# Side-chain substitutions in a minibinder against ribosomal RNA large subunit methyltransferase H

A tryptophan on a helix was the most distinctive residue of this site on ribosomal RNA large subunit methyltransferase H from Prochlorococcus marinus. Facing it was a 63-residue minibinder, an opening loop followed by two helices.

Target sequence: MLNISHYKIIAIGKIRKKWIQEGIEMYLKRLPGLEVKEIKDSTQLKEEHTIKEIISKNEFLVTLNENGQSFTSKQLATKLLNSHNQNITFVIGGASGLTSSLNNLASWQLSLSPLTFPHEIARLLLIEQLYRAKTITQGGPYHKE

Starting binder: NLKEPPITEFEEIGDDALTQLQNAIRLFTSFYEAGKENGLPEEDLKDIKKFADMGKAEFKKLQ

Predicted structure:
């Protein structure tokens, strides 16, 4: 079983589109304990500094990076299940992306699509994939093969 | 408004990048259909469809 309450999302930027916000909220209601911390857009270096002040040294850090590793939904669920005893923090960069310094600190770099989507879409996709992973591990009806 | 997660069906095709792209396409398509049924503004529906169409075009390109 996934420890969703041990997960955190650090996201740079604001959700401006109402349909995206509503979609995110719909999935978040089904992910109790998942913390989402939104950081104000600024320079890439200032964003990195703020993120580093929030993360701890013992966190299992996952950065979202288009060049990162791709997973099927089952593979992602398995990887998360194998890390269930970890505090996992996902980081979504803003318009400028994440620095290589921050990506190099990550335990793994995750790609959600071969396309580069805006950060608002990336947040929706991540949250949906976390919900999908939850239902895969618990046997819910949402994911069907 | 979107009050419950749409049920999305797909068969994973064994390629993790293509499967993730297909998942995104199905998600946007499901949001479009649910949004149309629930009366989302036309500007939101066009925006959702744009992302679905972007995904479909890339999926065809990668096959």

Every structure here was computed, and the effect of each substitution was inferred from those predictions rather than measured.

At the start, both binder helices met that tryptophan, the target's Trp19, while the binder's loop ran past target Met26, Arg132 and Thr72. Each trial began from the best design so far.

1. Changing phenylalanine 10 to methionine and glutamine 20 to histidine made predicted affinity much lower. Binder Phe10 had rested against target Arg132 and His143, whereas methionine made only a backbone hydrogen bond to target Lys144. On the first helix, histidine preserved the bond to the target's Phe71 backbone. Binder Glu12 lost its bonds to target Thr72 and Lys74, suggesting a disturbed loop, although neither substitution was tested alone.

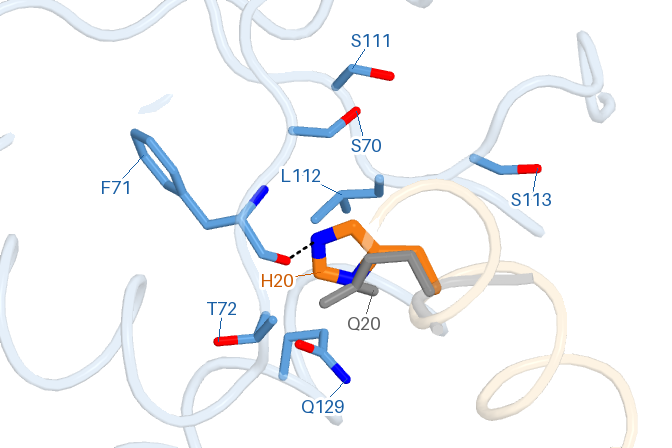
Glutamine 20 (old side chain, gray) to histidine (new, orange), with target residues including Ser70, Phe71 and Leu112 in blue. Here and below, any dashes link polar atoms that lie close in one sampled model; the text follows the consensus of the predictions, so the two can differ.

2. Asparagine 1 to methionine, glutamate 4 to aspartate and leucine 27 to phenylalanine also lowered predicted affinity sharply. The two loop residues had only grazed the target, but binder Leu27 had fitted against target Tyr27 and Glu128. A rigid ring may have been too bulky there, though the variant could not be placed reliably enough to tell.

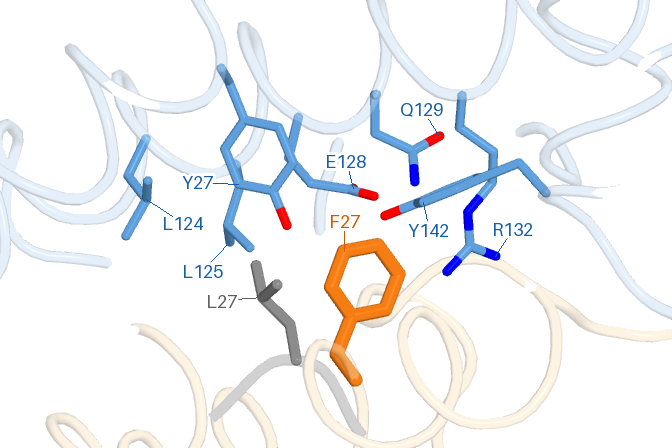
Leucine 27 to phenylalanine, with target Tyr27, Leu124 and Glu128.

3. With proline 6 to valine, threonine 8 to aspartate and phenylalanine 10 to leucine, predicted affinity was far lower. The binder shifted: positions 6 and 8 left target Met26 and Arg132, and the new leucine lay against target Leu115. Binder Pro5 also lost target Met26, Tyr27 and Arg30. Removing a stiff proline and an aromatic ring together may have unseated the loop.

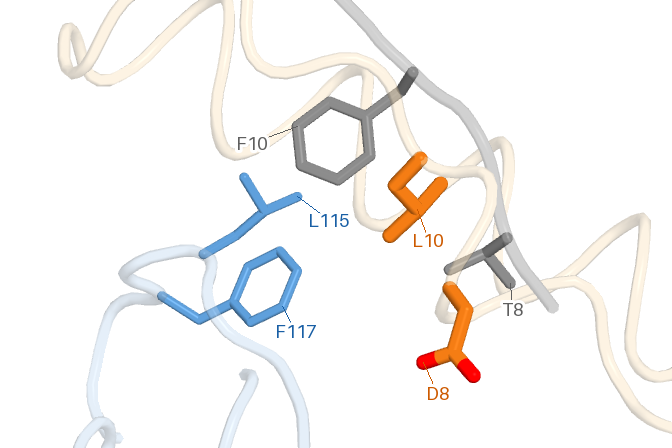
Phenylalanine 10 to leucine and threonine 8 to aspartate, with the old binder overlaid on the new pose beside target Leu115 and Phe117.

4. Asparagine 23 to lysine and phenylalanine 31 to tyrosine, both on the first helix, gave lower predicted affinity. The lysine gained a hydrogen bond to target Gln129. The tyrosine bonded to the backbone of target Trp19 and Gly23, but gave up the phenylalanine's packing against target Met26, Tyr27 and Leu124. Its hydroxyl may have suited this largely nonpolar patch poorly. The starting design remained the best so far.

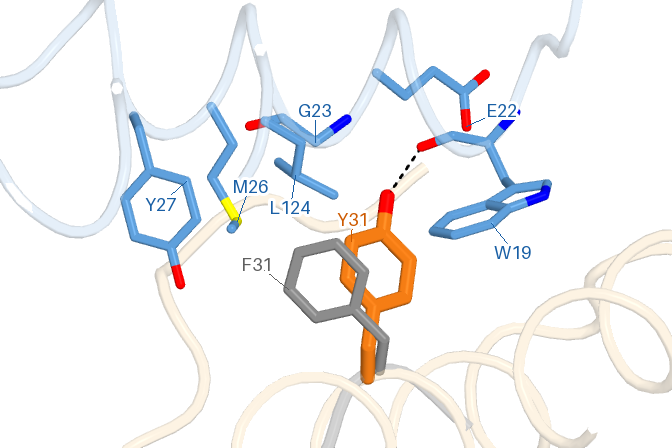
Phenylalanine 31 to tyrosine, among target Trp19, Gly23, Met26 and Tyr27.

5. Threonine 8 to glutamate and aspartate 47 to glutamate raised predicted affinity, and both were carried forward. In the loop, a hydrogen bond to target Arg132 became a salt bridge. On the second helix, the longer acid kept the salt bridge to target Lys17 and the hydrogen bond to target Trp19. The new charge pair was a plausible cause, but binder Glu12 also moved from target Thr72 to Ser73 and His143.

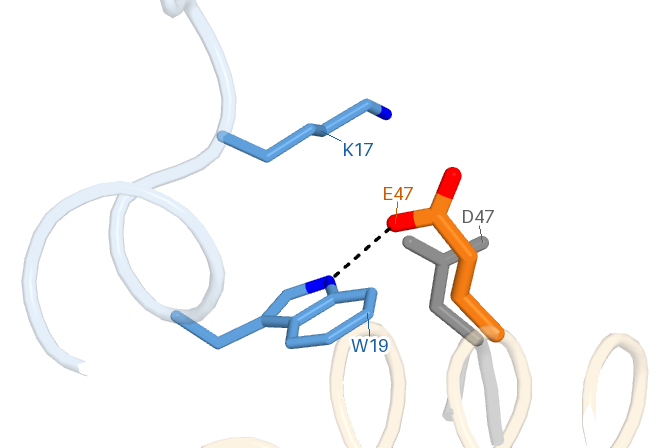
Aspartate 47 to glutamate, beside target Lys17 and Trp19.

6. Aspartate 16 to proline and threonine 19 to alanine brought higher predicted affinity and were kept. The proline gave up a hydrogen bond to target Gln75 but lay across target Ser70, Phe71 and Thr72; the alanine still touched that threonine. Binder Glu12 regained its bond to the target's Lys74 backbone. Proline often suits the beginning of a helix, so it may have steadied this corner.

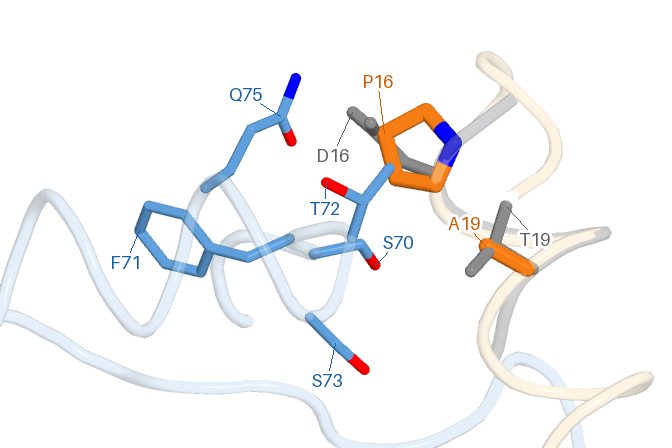
Aspartate 16 to proline and threonine 19 to alanine, with target Ser70, Phe71 and Thr72.

7. Leucine 21 to isoleucine and phenylalanine 31 to threonine left predicted affinity about the same, and neither was kept. The isoleucine covered target Pro114 and Leu115 as leucine had. The threonine reached only target Trp19, abandoning the ring's other partners. The contacts did not explain why that loss was tolerated.

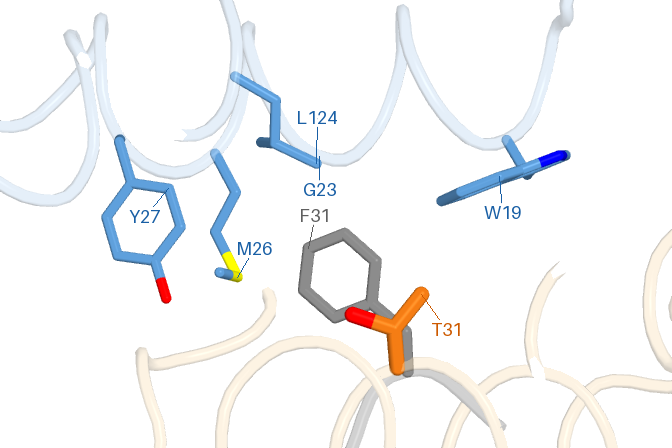
Phenylalanine 31 to threonine, with target Trp19, Gly23 and Leu124.

8. After glutamate 8 to threonine, glutamate 47 to aspartate and glycine 55 to serine, predicted affinity was essentially unchanged. Binder Glu8 no longer held target Arg132 steadily in the best design so far, which may explain why reversing it cost little. Either acid at position 47 engaged target Lys17 and Trp19, and the serine merely brushed target Leu115 and Phe117. The variant was set aside.

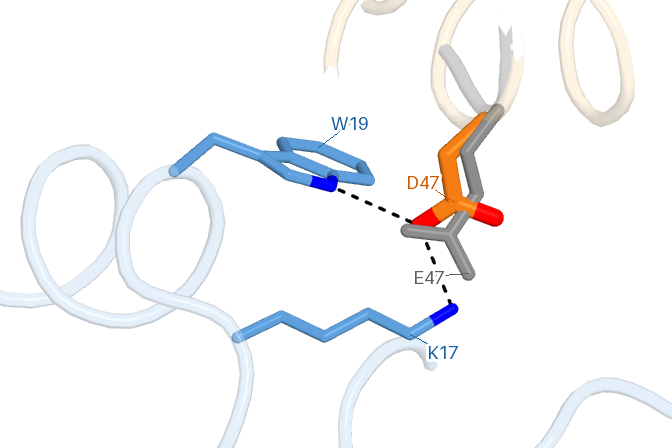
Glutamate 47 to aspartate, next to target Lys17 and Trp19.

9. Glutamate 8 to aspartate, arginine 26 to phenylalanine and glutamate 37 to lysine produced higher predicted affinity, and all three were retained. The shorter acid formed a salt bridge with target Arg132, while its backbone bonded to that of target Tyr142. From the first helix, the new phenylalanine leaned on the same tyrosine, where arginine had made no lasting contact. Position 37 stayed off the interface. Holding the tyrosine from both loop and helix probably helped, though no substitution was isolated.

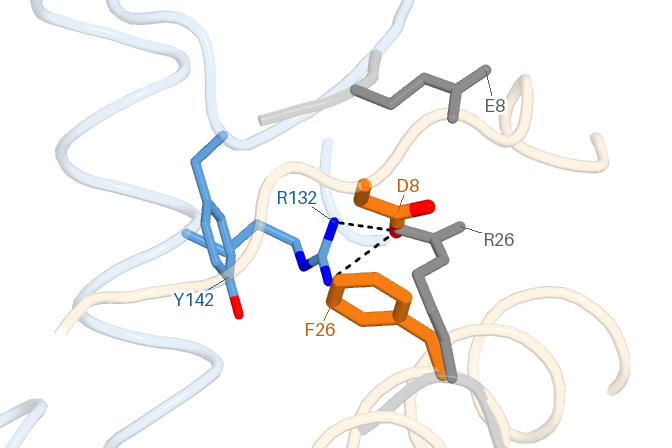
Glutamate 8 to aspartate and arginine 26 to phenylalanine, with target Arg132 and Tyr142.

10. Lysine 3 to histidine, glutamate 9 to glutamine and glutamate 58 to aspartate made no appreciable difference to predicted affinity and were dropped. Position 3 bonded to target Arg30 through its backbone, which histidine could supply equally well. Position 9 still skimmed target Lys144, and the shorter acid on the second helix still reached target Leu115.

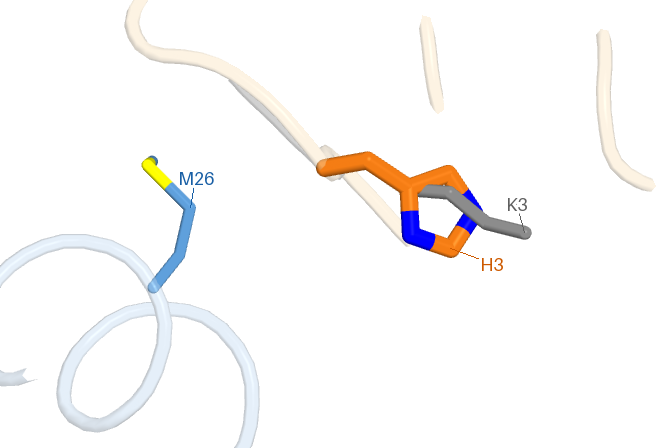
Lysine 3 to histidine, near target Met26.

11. Isoleucine 7 to phenylalanine, glutamine 20 to tyrosine and glutamate 47 to tyrosine lowered predicted affinity. All three rings found packing, the first against target Pro141 and Tyr142. However, position 20 lost hydrogen bonds to the backbone of target Ser111 and Ser113, and position 47 lost its salt bridge to target Lys17 and its bond to Trp19. The loop's backbone bonds to target Arg30 and Tyr142 went too. Added bulk apparently could not replace these polar links.

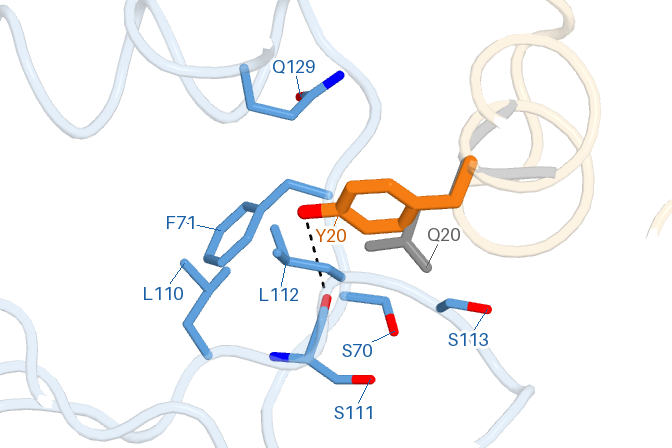
Glutamine 20 to tyrosine, with target Phe71, Ser111, Leu112 and Ser113.

12. With aspartate 8 to serine and glutamate 47 to aspartate, predicted affinity held level, so the best design so far stood. The serine hydrogen-bonded to target Arg132 and preserved the backbone pairing with target Tyr142, suggesting that a charge was dispensable here. Aspartate again matched glutamate's contacts with target Lys17 and Trp19.

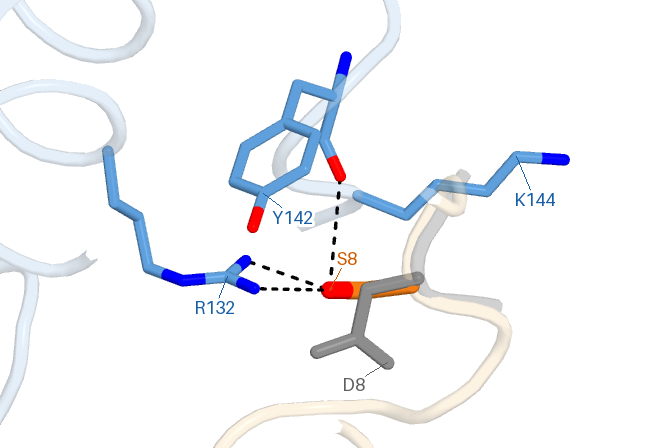
Aspartate 8 to serine, beside target Arg132, Tyr142 and Lys144.

13. Glutamate 12 to leucine, phenylalanine 31 to tryptophan and phenylalanine 51 to methionine resulted in lower predicted affinity. Leucine's side chain could not reproduce the hydrogen bonds to target Ser73 and Lys74, and it came away from the surface. The tryptophan traded target Leu124 for Glu22, while the methionine kept target Phe117 and Ile121 but lost Trp19 and Pro118. Losing the loop's polar anchor was one plausible cause, but any of the three could have contributed.

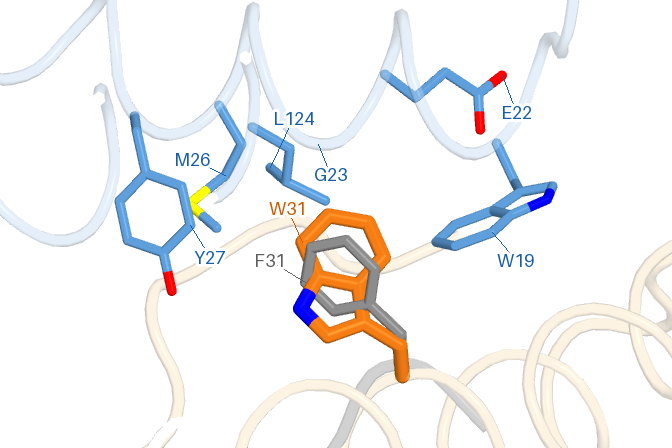
Phenylalanine 31 to tryptophan, among target Trp19, Glu22, Gly23 and Leu124.

14. Asparagine 1 to lysine and aspartate 8 to tryptophan yielded similar predicted affinity and were not adopted. The lysine touched target Glu22 without asparagine's hydrogen bond. The tryptophan gave up the salt bridge but lay against target Arg132 and His143. The backbone bond to target Tyr142 survived, which may be why such different side chains served at position 8.

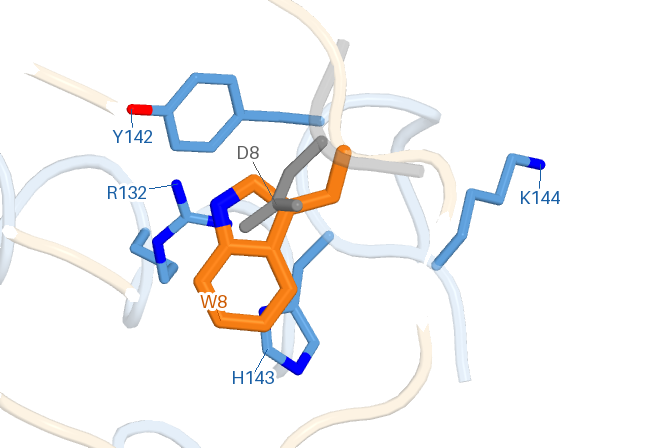
Aspartate 8 to tryptophan, with target Arg132, Tyr142 and His143.

15. Phenylalanine 28 to lysine and phenylalanine 51 to glycine sent predicted affinity far lower. The two rings, one from each helix, had covered target Trp19, Phe117 and Ile121, and neither replacement kept a stable contact. Binder Glu47 also lost its bond to target Trp19. Lysine is costly to bury, and glycine offers no side chain and weakens helices, so the pair probably dismantled the hydrophobic centre of the interface.

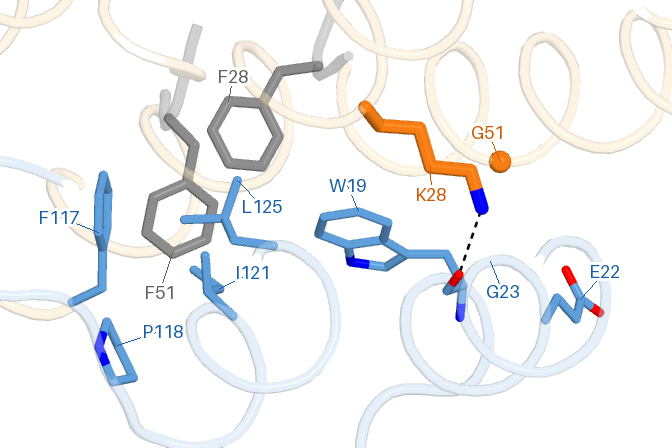
Phenylalanine 28 to lysine and phenylalanine 51 to glycine, facing target Trp19, Phe117 and Ile121.

16. Alanine 19 to serine and phenylalanine 51 to glutamine left predicted affinity roughly where it was, and neither was carried forward. The serine still touched target Thr72. Of the ring's partners, glutamine kept only target Ile121, and binder Phe28 slipped off target Phe117. Position 51 thus seemed not to need a ring, pointing to the lysine, the glycine or their combination as the cause of the previous trial's fall.

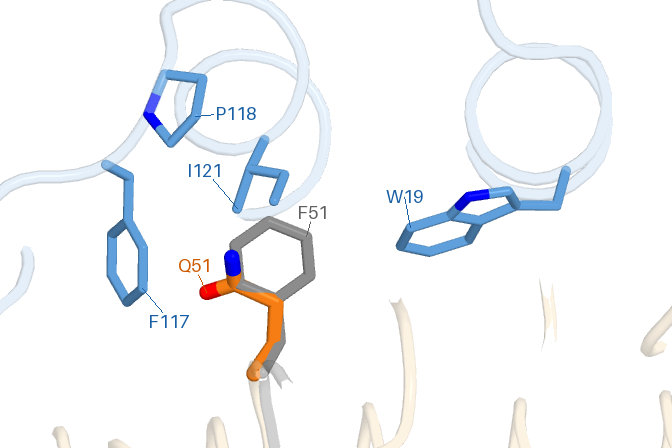
Phenylalanine 51 to glutamine, with target Trp19, Phe117, Pro118 and Ile121.

The best design overall came from trial 9, with much higher predicted affinity than the start. It differed by threonine 8 to aspartate, aspartate 16 to proline, threonine 19 to alanine, arginine 26 to phenylalanine, glutamate 37 to lysine and aspartate 47 to glutamate.

Final binder: NLKEPPIDEFEEIGDPALAQLQNAIFLFTSFYEAGKKNGLPEEDLKEIKKFADMGKAEFKKLQ

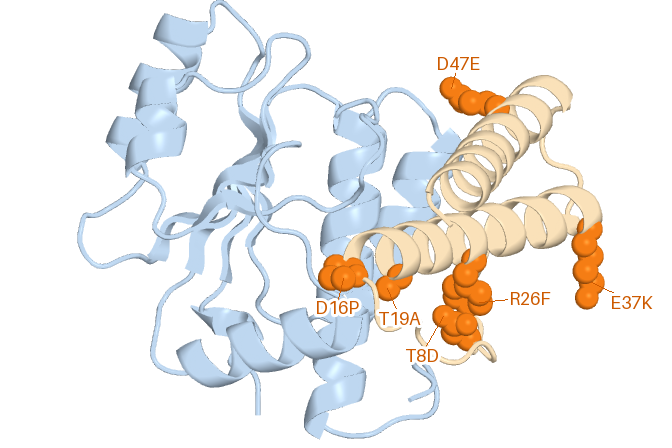
The final complex, with the target pale blue, the binder pale orange and side chains that differ from the start as orange spheres.

The predictions favored a hydrophobic centre, with binder Phe28 against target Trp19, Phe117 and Ile121, and binder Leu27 against target Tyr27. Around it they favored polar anchors: binder Glu12 at target Ser73 and Lys74, binder Gln20 along the target backbone, and either acid at position 47 for target Lys17 and Trp19. Binder Pro16 with a small residue at 19 suited the target's Thr72 loop, and binder Phe26 with a backbone bond from position 8 suited target Tyr142.

Position 8 accepted varied side chains, and the phenylalanines at 31 and 51 could give way to threonine and glutamine, respectively, in separate variants. Because substitutions came in groups, the warnings remained tentative. The predictions disfavored variants that put larger rings at 27 or 31, replaced the polar anchors with nonpolar or aromatic residues, removed the binder loop's Pro6 or Phe10, or combined lysine at 28 with glycine at 51.